# Editing a nanobody against a Pseudomonas transglycosylase and substrate-binding protein

The target is a Pseudomonas protein annotated as a bifunctional lytic transglycosylase/amino acid ABC transporter substrate-binding protein, possibly just one domain of it.

Target sequence: MQHNGRIVLSMILGALLATGTSHASSEAPVRIGFLEFPPFSYLDAQQQPQGSMLAFAKRLAEQAGLSVELTPYPPARLYHNLATGTTELTLGATGNPAISAHVLTGKEVIGWIDLRLYFRTGQAAPQLPQDLRGKRLLLIHGFTYWAPEARQLLDDPSLQLRLSKAHGHLAAIELLQRERSDYLLAYQPPVEEALAHSGQPALQGLTLHSLPVSLLLSRHSPRADELLARLEHAYSELKASGELQQWRQRMHLRTEQQASD

Starting nanobody: QVQLVESGGGLVQAGGSLRLSCAASGSISSNDTMGWYRQAPGKQRELVATIIFLVPLGYADSVKGRFTISRDNAKNTVYLQMNSLKPEDTAVYYCRHRYDGDEEITQYWGQGTQVTVSS

Predicted starting complex, target first:
């Protein structure tokens, strides 16, 4: 085939490669799953996927020549869907035992997020686990709290925790500030987002676990290795150009691990 | 109100396998945490495994790689597949259900099923 304005473009050269123009138009979009985790990922009032992490994921896919399909899930459903291949990709915390055998993990740590035990300002930080014995502990509805330090509290019946839940981070903060709970177990980014937009008083917290965030590709996707390789190459290109640093600033993610308290 | 009925315990030789079942009655949410605990004679009750929805949350170190927790939401039943059993696994096994209600989470326990592993 020749280059002369036909499909001709044949490939000839490079062609094969593809070649120019052959879009990946026959290539299905990458199925990306996410959970409600503002400001990184959420649905807006029009039910459209939004958030700085999703915007980064779209940019990364674009750099790799991929289109995306973004679908929200409750946390446990997202993990199940990664374990079956219904979801091919998420940008999420590593180390989750529900999915660790089912995913390929990207080499690059995009950033770190913290799981924290929050309490009202003016209280002494609790000594764990003994100071939680018999206390009220508020959880965010839908989260699985799979980190070992969380499981050590939630799965120990001898602590006699009085567990409750809130639907959303703002509601949880309001309940904690109104003394309807003694502690709140929650991730730092959505708590900070809710505090910044609510006018609620500041909270104190202990970091129980710092979680690295990476690309997580389901091993049950028949294209998992290819997708990971393409996305990692795209990541390295954004890093080399300086664009990655702009994205990290937009996401306000720590680039270094913080020691647990 | 939730009631939990464990079954599948018994006597087995070391290296053998058992599958425990915990059937739950009453209202169950997919967000409820279910788990298996065990209590050997003279010891405190200890965690074995936990699950939420269809997703295992964790295992005790002593059972990792040998035991598998799973859940059939349609049957409101949680399973513990126990392979490569050791005499140290001898205990009463209890199912725990943490009901995730509107504001307060309530805990329910089954009556237990005996597992005995002979050497």
């Amino acid at each position: 085939m020749q280059h002369n304005g036909r499909i001709v473009l044949s490939m000839i050269l490079g062609a094969l490669l593809a070649t120019g123009t052959s879009h990946a138009s026959s290539e299905a979009p990458v199925r990306i799953g996410f959970l409600e985790f503002p400001p990184f990922s959420y649905l807006d009032a029009q039910q459209q996927p939004q958030g700085s992490m999703l915007a980064f994921a779209k940019r990364l896919a674009e750099q790799a020549g991929l289109s995306v399909e973004l679908t929200p899930y409750p946390p446990a459903r997202l993990y199940h869907n990664l374990a079956t291949g219904t979801t091919e990709l998420t940008l999420g915390a590593t180390g989750n035992p529900a999915i660790s055998a089912h995913v390929l993990t990207g080499k690059e740590v995009i950033g770190w997020i913290d799981l924290r035990l929050y309490f009202r300002t003016g209280q002494a930080a609790p000594q764990l686990p003994q100071d939680l014995r018999g206390k009220r502990l508020l959880l965010i509805h839908g989260f699985t709290y799979w980190a070992p330090e969380a499981r050590q509290l939630l799965d120990d019946p001898s602590l006699q925790l009085r567990l409750s839940k809130a639907h959303g981070h703002l509601a949880a903060i309001e309940l904690l500030q109104r003394e309807r709970s003694d502690y709140l177990l929650a991730y730092q980014p959505p708590v900070e987002e809710a505090l910044a937009h609510s006018g609620q008083p500041a909270l104190q917290g202990l970091t129980l676990h710092s979680l690295p965030v990476s690309l997580l590709l389901s091993r049950h996707s028949p294209r998992a290795d290819e997708l990971l390789a393409r996305l990692e190459h795209a990541y390295s290109e954004l890093k080399a150009s300086g664009e990655l640093q702009q994205w990290r600033q937009r996401m306000h993610l720590r680039t270094e691990q913080q020691a647990s308290d | 109100q939730v009631q939990l009925v464990e079954s599948g315990g018994g006597l087995v030789q070391a290296g053998g396998s058992l599958r425990l079942s915990c059937a739950a009655s009453g209202s169950i949410s997919s967000n409820d945490t279910m788990g298996w605990y065990r209590q050997a004679p003279g010891k405190q009750r200890e965690l074995v495994a936990t699950i939420i929805f269809l997703v295992p949350l964790g295992y005790a170190d002593s059972v990792k790689g040998r035991f598998t927790i799973s859940r059939d939401n349609a049957k409101n039943t949680v399973y513990l597949q126990m392979n490569s059993l050791k005499p140290e696994d001898t205990a009463v096994y209890y199912c725990r259900h943490r009901y995730d209600g509107d504001e307060e989470i309530t805990q329910y326990w089954g009556q237990g099923t005996q597992v005995t592993v002979s050497s």

The target site includes helical residues around Arg77, His80, Arg151 and Asp155, loop residues such as His141 and Thr144, and a strand running from Leu163 to Lys165. Numbering is sequential along each chain and follows no antibody scheme.

Every complex here is a computed model, so each outcome is a prediction rather than a measurement. Each step edits the template, meaning the best design so far, and is compared with it.

## Step 1: p.Phe53Ala

The binder's Phe53, in CDR2, rests against target Ala76, Arg77 and His80. With alanine there, predicted binding is weaker, and the template stays. The model cannot place this variant reliably, but a methyl group probably covers too little of the helix.

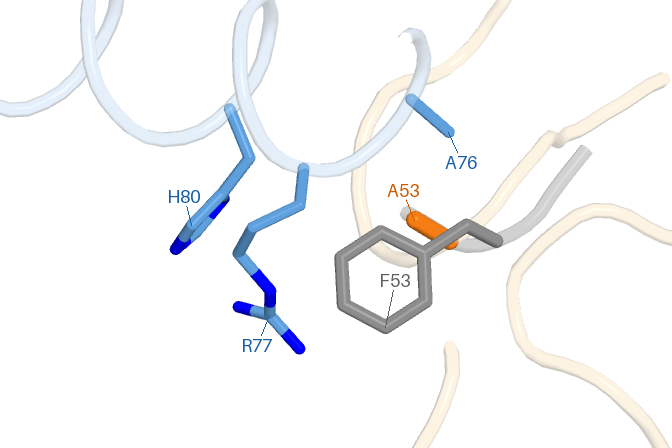
The p.Phe53Ala edit beside target Ala76, Arg77 and His80, with the old side chain gray, the new one orange and target residues blue. The close-ups each come from a single predicted structure, whose polar contacts are dashed; the text counts only contacts that most of the models share.

## Step 2: p.Arg98Leu

In CDR3, Arg98 touches target Leu154 and Leu163, hydrogen-bonds to the Leu154 backbone and forms a salt bridge with Asp155, while lying near the like-charged Arg151. Predicted binding is much stronger with leucine, which enters the template. Leu98 only grazes Leu163, so relief from charge repulsion may outweigh the lost bonds.

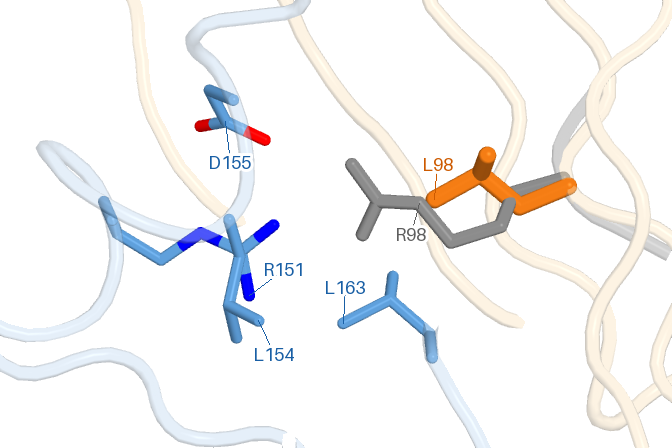
The p.Arg98Leu edit with target Arg151, Leu154, Asp155 and Leu163.

## Step 3: p.Val55Ile

Val55 of CDR2 nestles among target Ala76, Tyr79, His80 and Ala98. Isoleucine leaves predicted binding essentially unchanged, and valine is retained. Ile55 keeps all these partners except Ala76, while binder Leu57 loses target Thr144. The extra carbon seems tolerated without adding anything.

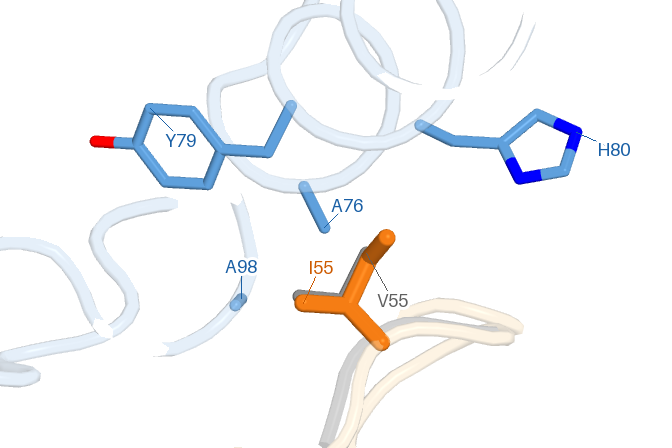
The p.Val55Ile edit with target Ala76, Tyr79, His80 and Ala98.

## Step 4: p.Gln107Gly

Gln107, in CDR3, just brushes target Pro157. Glycine sharply reduces predicted binding and is dropped. No dependable binding orientation emerges, and such a faint contact does not explain the loss. Glycine's flexibility might unsettle the loop.

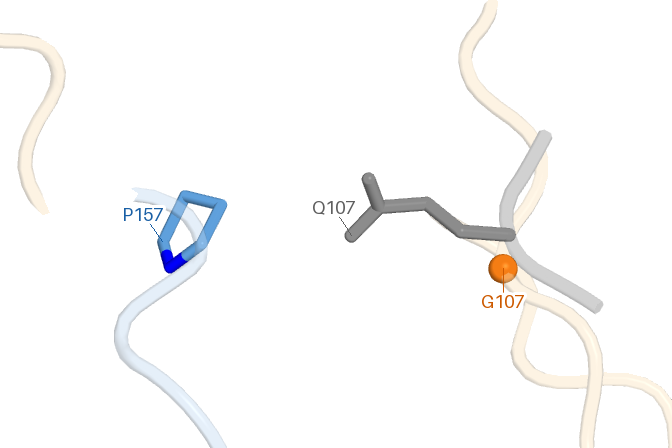
The p.Gln107Gly edit with target Pro157.

## Step 5: p.Leu57Met

CDR2's Leu57 lies against target Thr144. Predicted binding is about the same with methionine, so leucine stays. Met57 holds Thr144 and also reaches Trp146, suggesting that one sizeable hydrophobic side chain can stand in for another here.

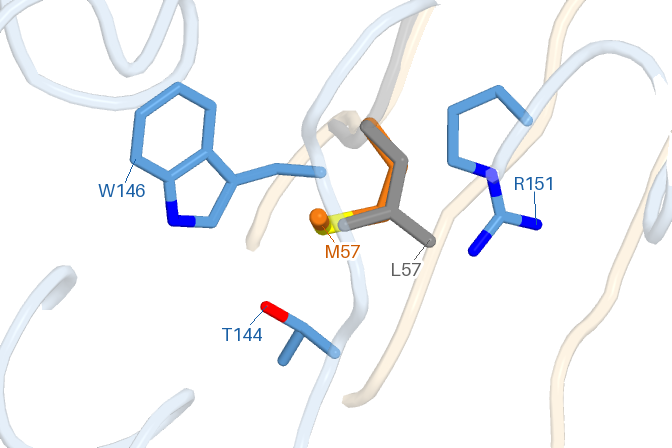
The p.Leu57Met edit with target Thr144, Trp146 and Arg151.

## Step 6: p.Phe53Ile

Isoleucine replaces the ring that spans target Ala76, Arg77 and His80. Predicted binding is much weaker, and the edit is discarded. Ile53 reaches only Ala76, while binder Asn31 loses target His141 and binder Leu54 loses His80. Hydrophobicity alone apparently cannot replace a broad, flat ring.

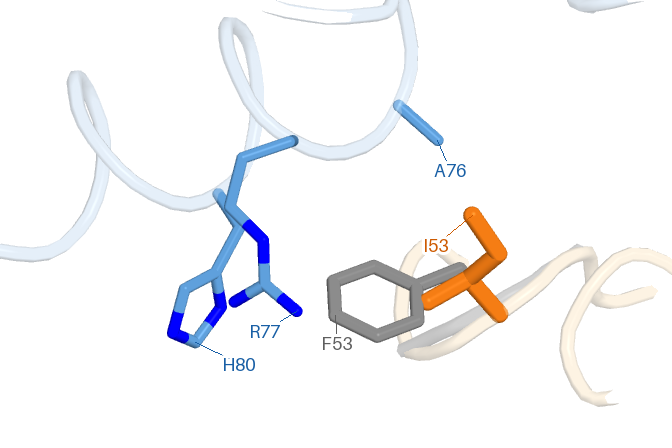
The p.Phe53Ile edit with target Ala76, Arg77 and His80.

## Step 7: p.Ile105Arg

Ile105 in CDR3 contacts target Leu163 and Ser164, with a backbone-to-backbone hydrogen bond to Leu163. Arginine greatly reduces predicted binding, leaving the template as it is.

Arg105 hardly meets Leu163, and the backbone bond is gone. A few contacts appear elsewhere, but binder Asn31 loses target His141. Isoleucine favors strand conformations, which probably helps it pair with the target's strand.

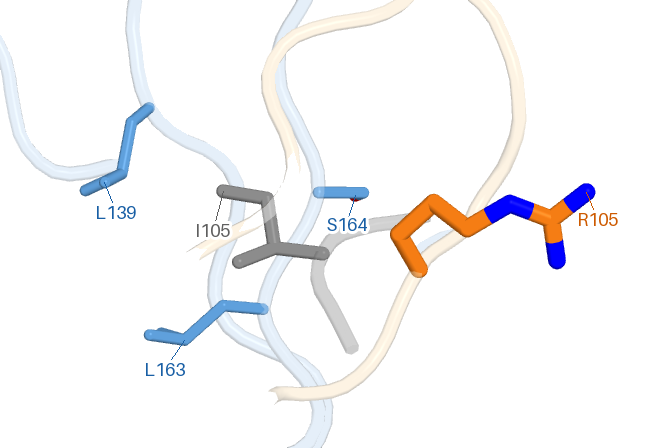
The p.Ile105Arg edit with target Leu139, Leu163 and Ser164.

## Step 8: p.Ser30Asp

Ser30, in CDR1, has no lasting contact with the target. Predicted binding is improved by aspartate, which joins Leu98 in the template. Asp30 forms a salt bridge with target Arg77, the likely source of the gain.

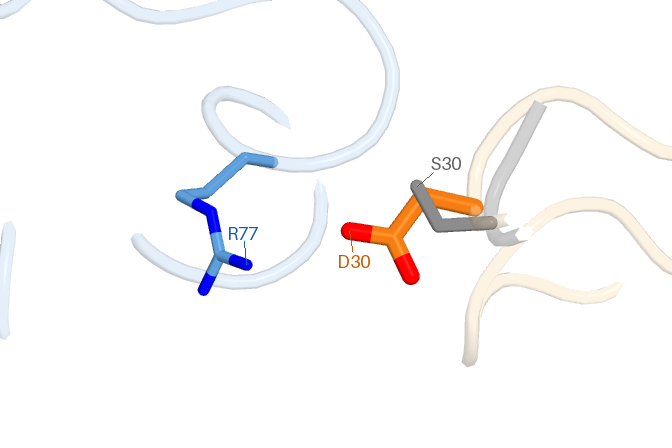
The p.Ser30Asp edit with target Arg77.

## Step 9: p.Val55Tyr

In this template, Val55 touches target Tyr79, His80 and Ala98. Tyrosine makes predicted binding far weaker and is not kept. Tyr55 misses His80, and binder Asn31, Leu54 and Leu57 lose their packing against His141, His80 and Thr144, respectively. The ring may be too bulky to let its neighbors settle.

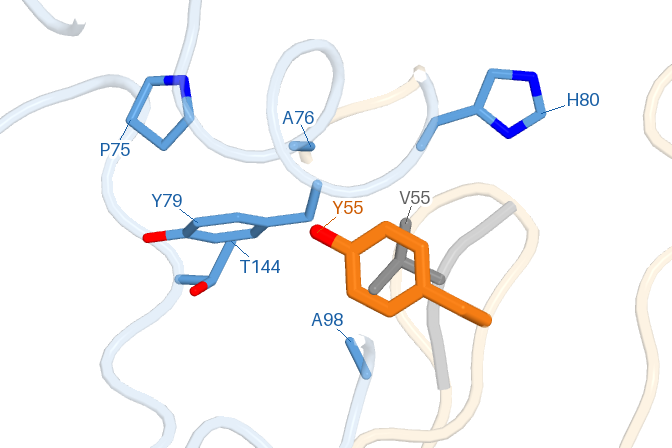
The p.Val55Tyr edit with target Pro75, Ala76, Tyr79, His80, Ala98 and Thr144.

## Step 10: p.Leu57Ser

This step puts serine in place of the leucine touching target Thr144. Predicted binding is greatly reduced, so Leu57 remains. Ser57 only skims target Pro97, while binder Val55 loses Tyr79 and Asn31 no longer rests on His141. Serine is probably too short and polar to cover Thr144.

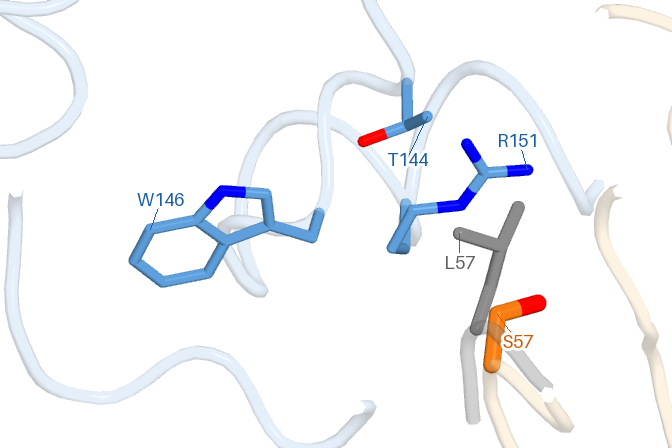
The p.Leu57Ser edit with target Thr144, Trp146 and Arg151.

## Step 11: p.Phe53Val

Valine takes over from Phe53 against target Ala76, Arg77 and His80. The result is much weaker predicted binding, and the template holds. Like isoleucine, valine touches only Ala76, apparently lacking the reach for the other two.

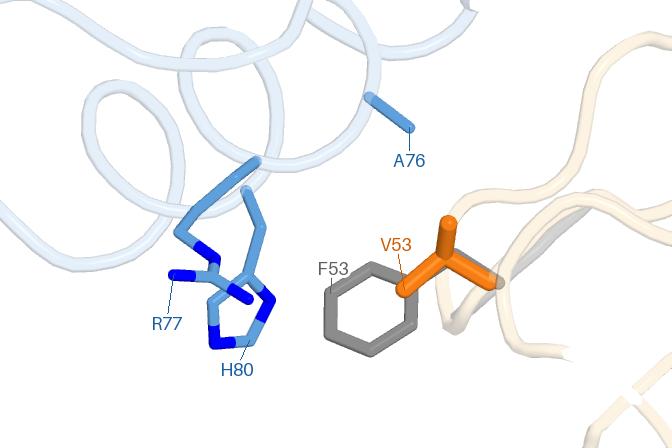
The p.Phe53Val edit with target Ala76, Arg77 and His80.

## Step 12: p.Leu57Glu

Here glutamate replaces Leu57, the partner of target Thr144. Predicted binding is reduced, and the edit is set aside.

Glu57 forms a salt bridge with target Arg151, but the nanobody shifts. Binder Asp30 and Asn31 now touch Pro74, and Asn31 bonds to His141 through its backbone instead. Framework Tyr37 loses its hydrogen bond to the Asp155 backbone and its contact with Pro157. The new charge pair seemingly cannot repay the disrupted packing.

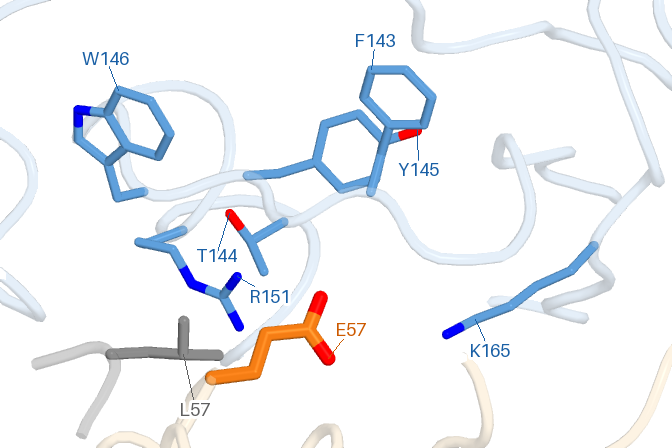
The p.Leu57Glu edit with target Phe143, Thr144, Tyr145, Trp146, Arg151 and Lys165.

## Step 13: p.Phe53Ser

Phe53, lying across target Ala76, Arg77 and His80, becomes serine. Predicted binding is far weaker, so phenylalanine stays. Ser53 scarcely reaches Ala76, and binder Leu57 loses target Thr144. Missing ring surface is again the likely cause.

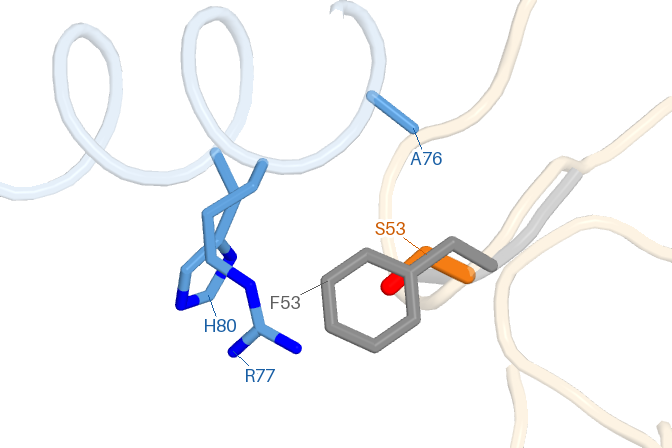
The p.Phe53Ser edit with target Ala76, Arg77 and His80.

## Step 14: p.Gly58Asn

Gly58 in CDR2 makes no consistent target contact. With asparagine, predicted binding is greatly improved, and the template now carries Asp30, Asn58 and Leu98.

Asn58 leans on target Arg151 and hydrogen-bonds to Asp155, while binder Thr50 also gains contact and a hydrogen bond with Asp155. Binder Asn31 loses its packing on His141, and Glu103 its backbone bond to Lys165. A neutral amide probably suits this spot because it can engage the acid without repelling the arginine.

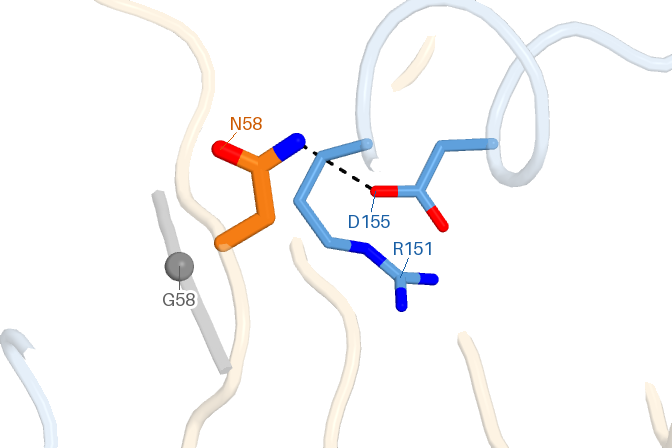
The p.Gly58Asn edit with target Arg151 and Asp155.

## Step 15: p.Asp30Tyr

Asp30 holds the salt bridge to target Arg77. Swapping in tyrosine gives weaker predicted binding, and aspartate is kept. Tyr30 touches Pro74 and Arg77 and hydrogen-bonds to the Arg77 backbone, but these contacts seem worth less than the charge pair.

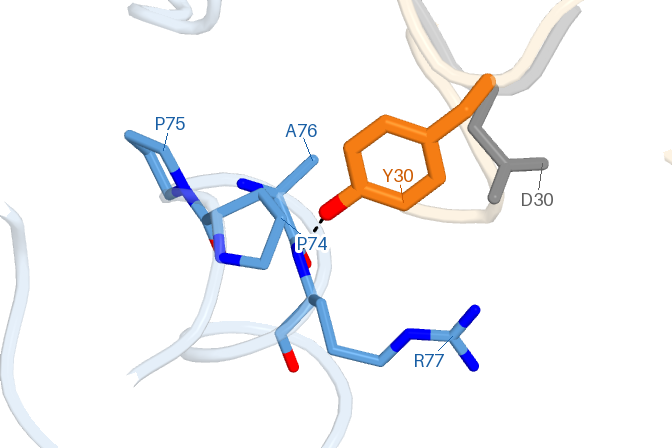
The p.Asp30Tyr edit with target Pro74, Pro75, Ala76 and Arg77.

## Step 16: p.Leu98Lys

Leu98 makes only glancing contact with target Leu163. Predicted binding is reduced with lysine, so leucine remains. Lys98 restores the hydrogen bond to the Leu154 backbone, and binder Glu103 regains its bond to Lys165. However, positive charge is back beside Arg151, which supports repulsion as the drawback of both lysine and arginine.

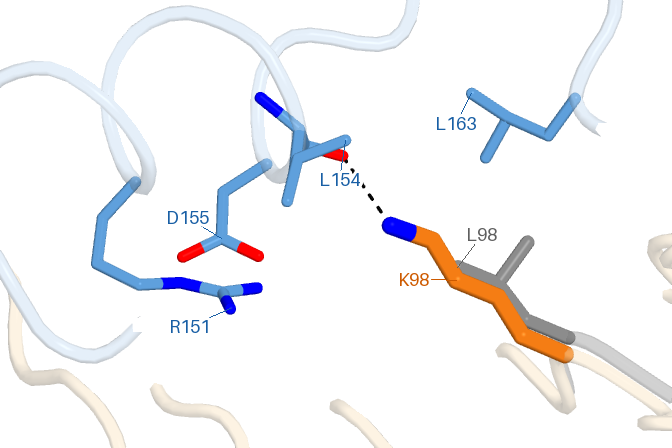
The p.Leu98Lys edit with target Arg151, Leu154, Asp155 and Leu163.

## The final design

The best design combines p.Ser30Asp, p.Gly58Asn and p.Arg98Leu. Its predicted binding is much stronger than the starting nanobody's, and its interface is modeled with confidence.

Final sequence: QVQLVESGGGLVQAGGSLRLSCAASGSISDNDTMGWYRQAPGKQRELVATIIFLVPLNYADSVKGRFTISRDNAKNTVYLQMNSLKPEDTAVYYCRHLYDGDEEITQYWGQGTQVTVSS

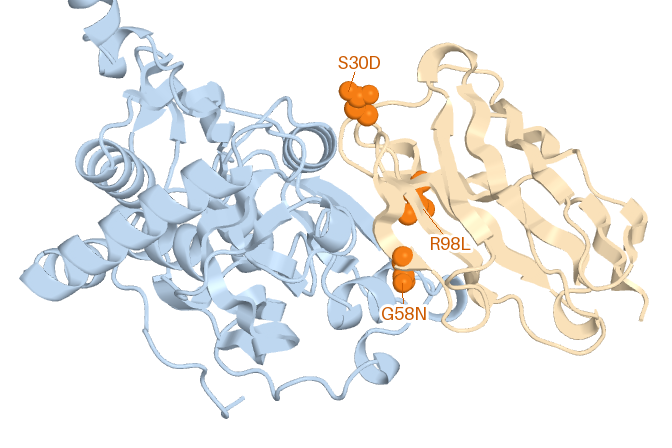
The whole final complex, with the target pale blue, the binder pale orange and side chains that differ from the start as orange spheres.

## What this target wants

Along the target's Ala76 to His80 stretch, the predictions favor phenylalanine at binder position 53, a compact hydrophobe such as valine or isoleucine at 55, and aspartate at 30 facing Arg77. Target Thr144 suits leucine or methionine at 57. Near Arg151 and Asp155, the models prefer neutral side chains: asparagine at 58 and leucine at 98. Isoleucine at 105 pairs with the Leu163 strand.

Untested binder positions also contribute in the model. Asn31 bonds to His141, Asp100 pairs with Lys165, Ile52 and Leu54 add packing, and Tyr37, Leu47, Thr50 and Trp109 surround Asp155 and Pro157.

The predictions argue against shrinking position 53, tyrosine at 30 or 55, serine or glutamate at 57, positive charge at 98, arginine at 105 and glycine at 107. They favor new polar contacts from positions that previously made none, provided the main packing stays in place.